An arginine, set beside a tyrosine on one strand, marks this site on a phage tail protein from Gammaproteobacteria. The binder is an 89-residue minibinder. Every structure and binding verdict here comes from computation, not from experiment.

Target sequence: MTRGTDLTADIKANLELINPAAGYYTDLKGVFELRAAKDNQPMPFALLAWQDDATEKRGLRDAQRLRSYAVQGVFPSEAALADLEKFHFDVLRALGYGARVFGRPINAVIVGDSAEIEPAIDGSTKTTITITLEARYTEAYA

Starting binder sequence: GIVEIYQNGILLKGDTLKKIIKQLEQFGLTEEDKKSLTIKILESDLIEDEDEDYYRVKIEATAPNIKIEAVVWIDEDGDPSVIPLDIKR

In the starting model, the binder's W73 lies across target residues K57, R58, G59, D62 and Q64, and its R56 forms a salt bridge with target D62. The binder's last strand, including I83, P84, L85 and I87, runs past target R136, N107 and P105. Mutations always refer to the binder, and each variant is compared with the current lead, initially the starting design.

## Variant 1: position 67

What does K67T do to the complex?

Prediction: It is computed to be favorable and is carried forward. Neither the lysine nor the threonine at this strand position makes steady contact with the target, so the contacts leave the gain unexplained.

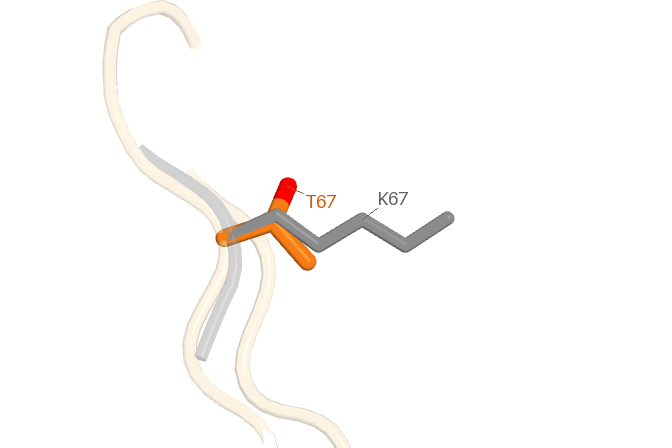
K67T, with no target residue near enough to draw; close-ups show old side chains in gray, new ones in orange and target residues in blue. Only one of the repeated predictions is pictured each time, with dashes for its possible hydrogen bonds; a bond that most other predictions lack is treated as absent in the text.

## Variant 2: positions 73, 83, 85 and 87

How does the binder fare with W73E, I83T, L85S and I87S?

Prediction: The set is predicted to destabilize the complex greatly and is dropped. In the lead, W73 spans target K57 to G59 and Q64, I83 rests on target Q64, R136 and Y137, L85 meets target R3 and T138, and I87 covers target P105. With smaller polar residues at all four, no reliable bound model emerges, probably because too much packing surface disappears.

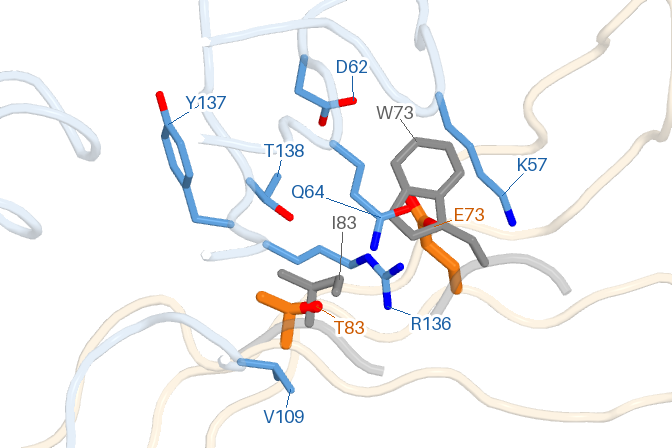
W73E and I83T with target K57, D62, Q64, R136 and Y137.

## Variant 3: positions 54, 82 and 89

What follows from Y54F, V82A and R89L?

Prediction: The combination is computed to be about neutral, so the lead stands. F54 still leans on target K57 but lacks the hydroxyl that bonded to the target's R58 backbone. A82, like valine, only grazes target V109. L89 settles against target R100 and P105, while binder G28 and D33 gain polar contacts with R100. Gains and losses may cancel.

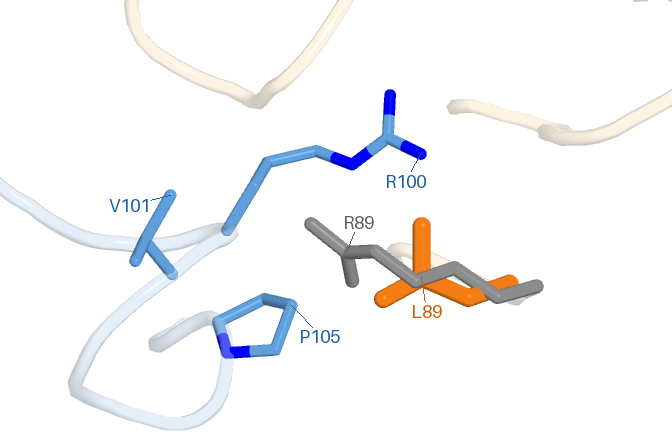
R89L with target R100, V101 and P105.

## Variant 4: positions 45, 84 and 87

What is the effect of D45Y, P84Y and I87L?

Prediction: Strongly unfavorable is the computed verdict, and the variant is discarded. Binder D45 had rested on target L60, P84 on target N107 and A108, and I87 on target P105. Now the binder cannot be placed with confidence. A tyrosine may not fit where the compact proline sat, though no mutation is tested alone.

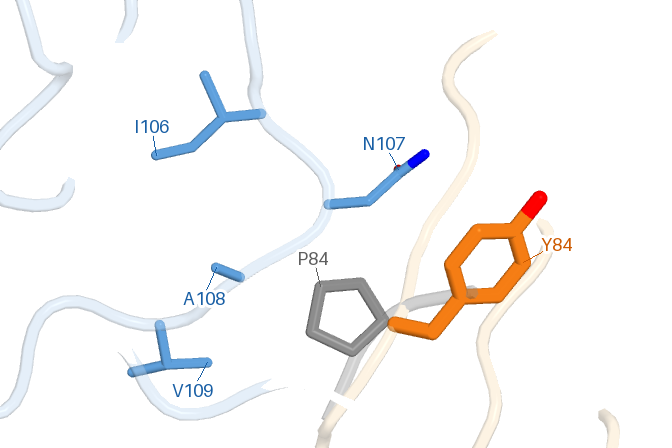
P84Y with target I106, N107, A108 and V109.

## Variant 5: positions 54, 83, 85 and 89

How do Y54Q, I83D, L85M and R89P change the picture?

Prediction: Together they are predicted to stabilize the complex, and all four enter the lead. Where I83 only packed, D83 forms a salt bridge with target R136 and hydrogen bonds to target Q64 and T138. A carboxylate suits this polar, positively charged pocket and is a plausible, though not isolated, source of the gain.

M85 keeps the backbone hydrogen bonds to target R3 and N107. Q54 stays against target K57 without bonding to R58, and P89 makes no lasting contact. Binder V71 now reaches target T138, while W73 spreads onto target D62 and A63 but loses its hydrogen bond to Q64.

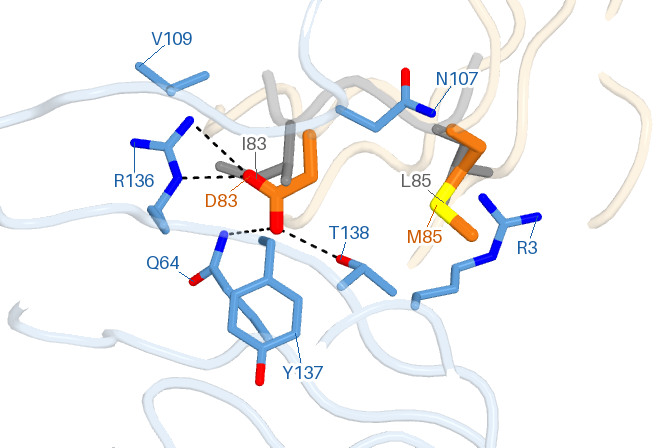
I83D and L85M with target R3, Q64, N107, R136, Y137 and T138.

## Variant 6: positions 83, 84 and 86

What happens with D83S, P84M and D86L?

Prediction: The trio is computed to be highly unfavorable and is not kept. No dependable pose is found. Serine lacks the charge that paired D83 with target R136, and methionine replaces the rigid ring lying on target N107 and A108; either could matter. Binder D86 had only brushed N107.

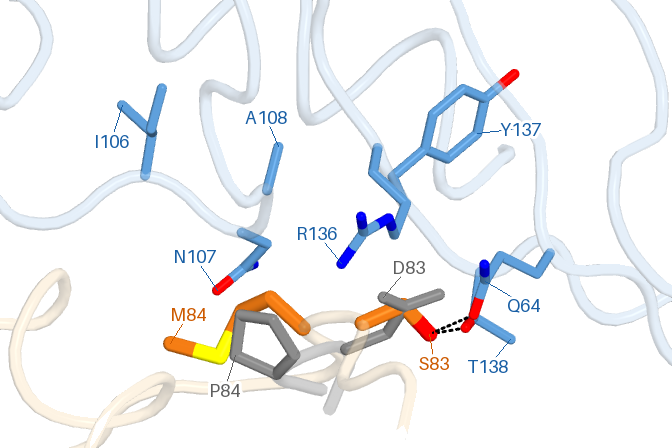
D83S and P84M with target Q64, N107, A108, R136 and T138.

## Variant 7: position 82

How does V82M compare with the current lead?

Prediction: This mutation is predicted to destabilize the complex, so valine stays. Both residues bond to target R136 through their backbone, and binder I47, S81 and D83 even gain contacts. The interface offers no explanation, though valine's general preference for strands might contribute.

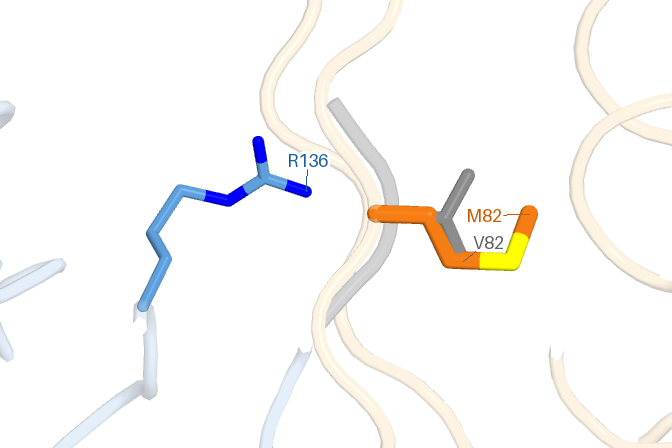
V82M with target R136.

## Variant 8: positions 28, 45 and 73

What do G28N, D45Y and W73N bring?

Prediction: A large destabilization is predicted, and the lead is unchanged. The model finds no convincing way to dock the binder. G28 had no steady contact and D45 scarcely reached target L60, but W73 covered target K57 to G59 and D62 to Q64 and hydrogen-bonded to T138. Losing that broad ring is the likeliest cause.

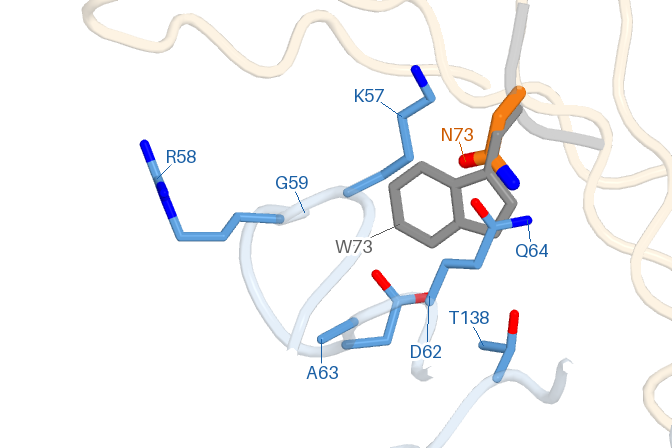
W73N laid onto the earlier design's pose, with target K57, R58, G59, D62, Q64 and T138.

## Variant 9: positions 27, 28, 75 and 82

Where do F27I, G28F, D75E and V82Y leave the design?

Prediction: They are computed to be very unfavorable and are set aside. I27 gives up the phenylalanine's packing on target V109, which Y82 now touches instead. F28 makes a backbone hydrogen bond to target R100, and E75 a salt bridge with target K57. However, binder V71 and W73 both lose target T138, and W73 also leaves A63. The new contacts apparently cannot offset a disturbed center.

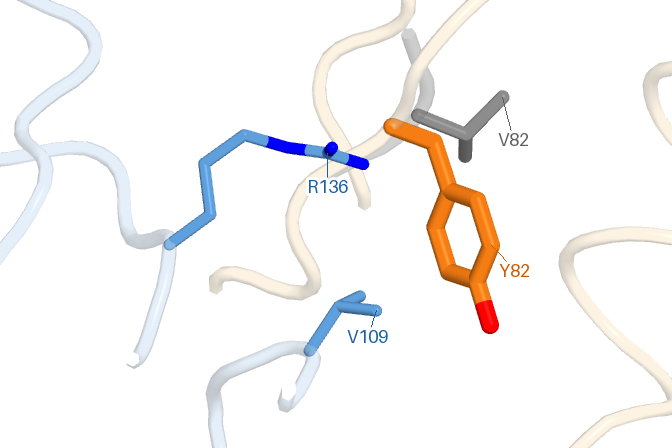
V82Y with target V109 and R136.

## Variant 10: positions 45, 56, 71 and 83

What results from D45Y, R56K, V71L and D83N?

Prediction: The complex is predicted to be much less stable, and none is adopted. N83 hydrogen-bonds to target Q64 and R136 but, being neutral, loses the salt bridge; it also lets go of Y137 and T138. L71 hardly reaches target T138, and binder W73 loses its bond there. K56 keeps the salt bridge to target D62 without arginine's packing, and Y45 finds no steady partner. Weaker engagement of R136 and T138 may account for the decline.

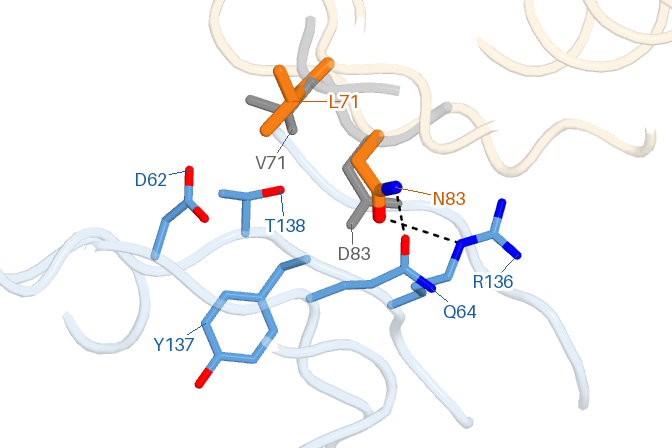
D83N and V71L with target D62, Q64, R136, Y137 and T138.

## Variant 11: positions 26, 81, 84 and 85

How does the complex respond to Q26T, S81W, P84I and M85D?

Prediction: This variant is computed to be sharply unfavorable and is rejected. Its binding mode is unresolved. Binder Q26 was peripheral, but S81 hydrogen-bonded to target Q64, P84 lay on target N107 and A108, and M85 packed against target R3 and T138. Tryptophan may crowd the serine's spot, and aspartate offers little nonpolar surface.

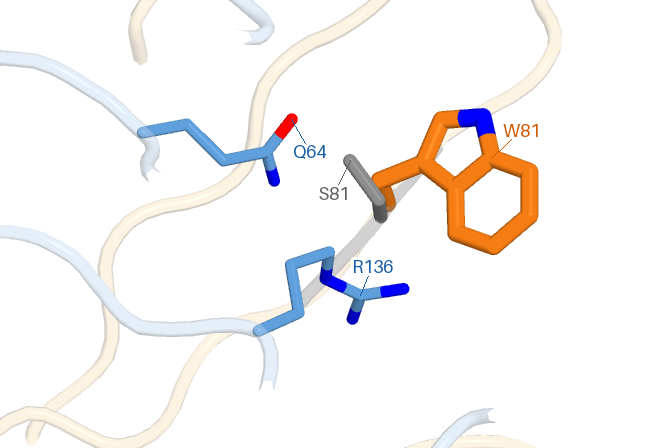
S81W laid onto the earlier design's pose, with target Q64 and R136.

## Variant 12: position 24

What does L24M do on its own?

Prediction: It is predicted to destabilize the complex severely, so leucine remains. L24 has no steady target contact, yet the variant yields no trustworthy pose. One possibility is that leucine holds the binder's first helix in place, but the contacts cannot show this.

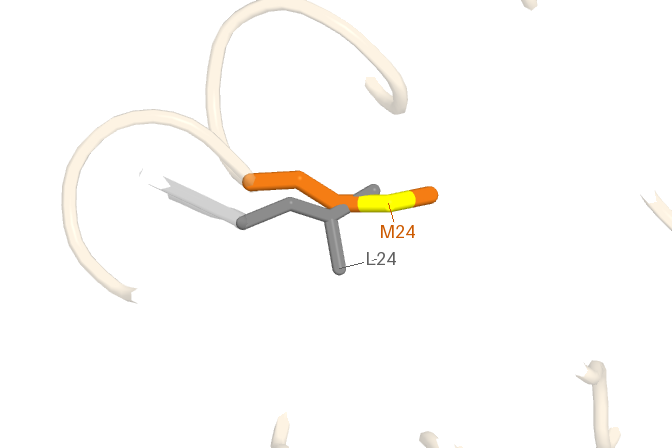
L24M, with no target residue near enough to draw.

## Variant 13: position 73

What is the outcome of W73Q?

Prediction: The swap is computed to be strongly unfavorable and is not retained. This mutation alone leaves the binder without a credible pose. Glutamine can donate a hydrogen bond, as W73 does to target T138, but cannot cover the surface from target K57 to Q64. The large, flat ring therefore seems to be what matters.

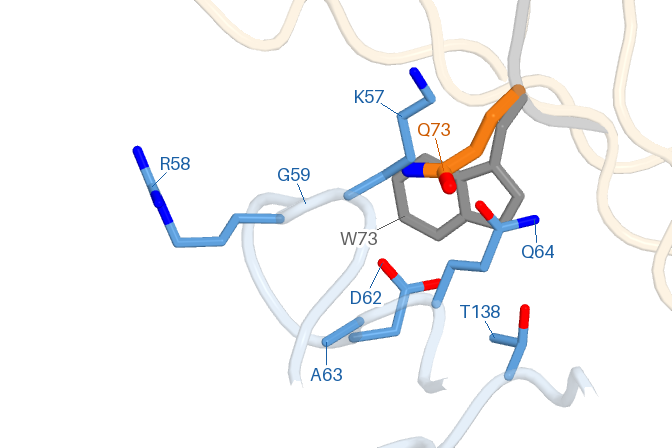
W73Q laid onto the earlier design's pose, with target K57, R58, G59, D62, Q64 and T138.

## Variant 14: positions 47, 71, 73 and 85

What comes of I47Y, V71T, W73K and M85Q?

Prediction: Heavy destabilization is predicted, and the lead holds. No clear docking arrangement survives. The replaced side chains had packed on target G59 (I47), T138 (V71), and R3 and T138 (M85). Losing W73 may suffice, especially as lysine brings positive charge near target K57 and R58.

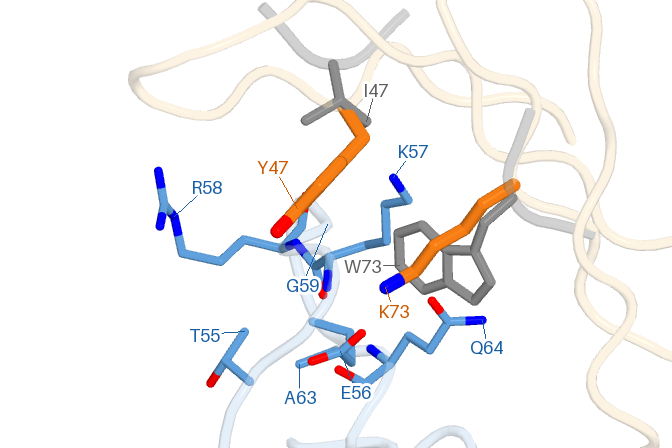
W73K and I47Y laid onto the earlier design's pose, with target K57, R58, G59, A63 and Q64.

## Variant 15: positions 54, 83 and 86

How do Q54E, D83G and D86Y perform?

Prediction: The group is computed to be very unfavorable and goes no further. The binder's placement becomes uncertain. Q54 had leaned on target K57, and D86 made only glancing contact with target N107. Glycine removes the whole side chain that linked D83 to target Q64, R136 and T138, making it the main suspect.

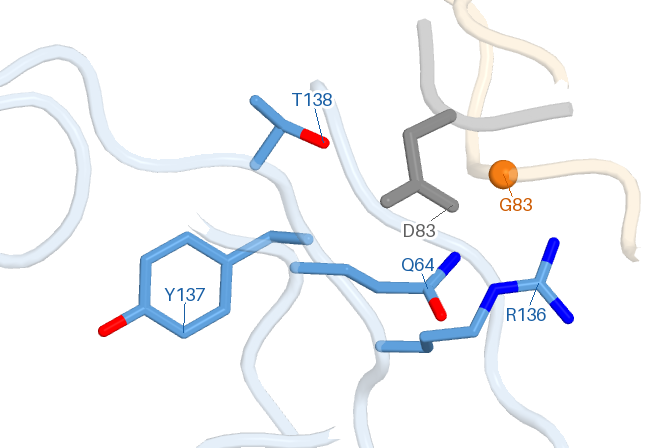
D83G laid onto the earlier design's pose, with target Q64, R136, Y137 and T138.

## Variant 16: positions 2, 54 and 85

What is the effect of I2L, Q54H and M85L?

Prediction: These mutations are predicted to stabilize the complex and form the new lead. H54 packs on target K57 and restores the hydrogen bond to the target's R58 backbone that tyrosine once made. L85 keeps its backbone bonds and its packing on target R3, though not on T138. Position 2 stays off the interface, and binder I47 gains target L60. The restored bond may help, but credit cannot be assigned.

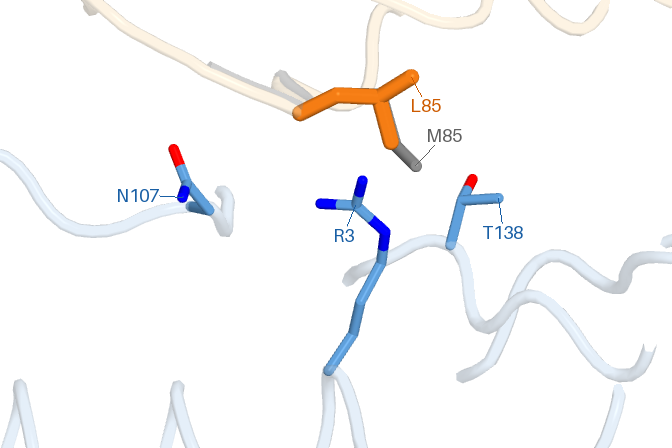
M85L with target R3, N107 and T138.

## Variant 17: position 75

What does D75E change?

Prediction: Computed stability is essentially unchanged, so aspartate stays. D75 barely reaches target K57, whereas the longer glutamate packs against it and forms a salt bridge. The cost of ordering and desolvating these flexible side chains may cancel the attraction.

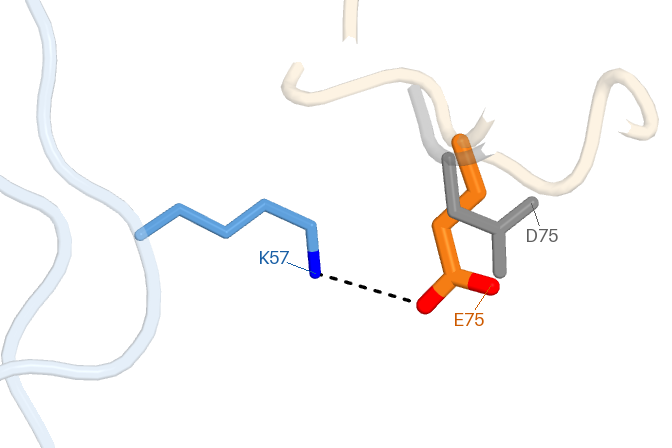
D75E with target K57.

## What the target wants

The best design is variant 16, with a confidently modelled interface predicted to be far more favorable than the start. It carries I2L, Y54H, K67T, I83D and R89P, with position 85 back to leucine.

Final binder sequence: GLVEIYQNGILLKGDTLKKIIKQLEQFGLTEEDKKSLTIKILESDLIEDEDEDHYRVKIEATAPNITIEAVVWIDEDGDPSVDPLDIKP

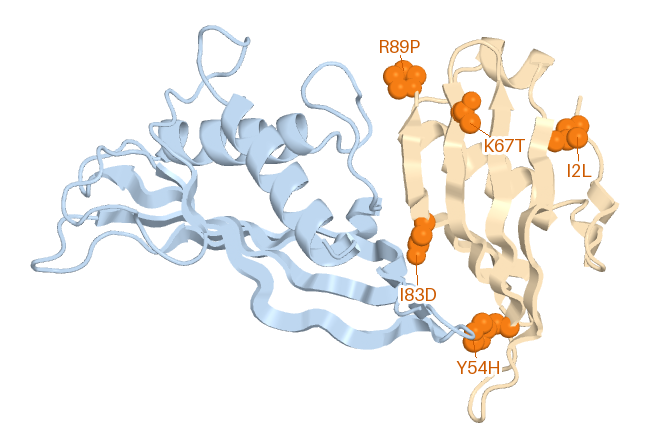
The final complex, with the target in pale blue, the binder in pale orange and side chains that differ from the start as orange spheres.

The predictions favor tryptophan at binder position 73, spread over the target's K57 to Q64 stretch, and aspartate at 83, engaging target Q64, R136 and T138. The evidence for W73 includes a single mutation; that for D83 comes only from combinations.

Around these, the favored binder has a small polar S81, valines at 71 and 82, proline at 84 against target N107 and A108, and leucine or methionine at 85 beside target R3. Nonpolar F27, I47 and I87 cover target V109, L60 and P105 respectively. R56 pairs with target D62, and a ring at 54 that can donate a hydrogen bond suits target K57 and the R58 backbone.

The predictions argue against smaller polar residues at 73, removing the charge at 83 and methionine at 24 or 82. More tentatively, they disfavor replacing P84 or adding bulk at 45 and 81. An extra salt bridge to target K57 brings no computed benefit.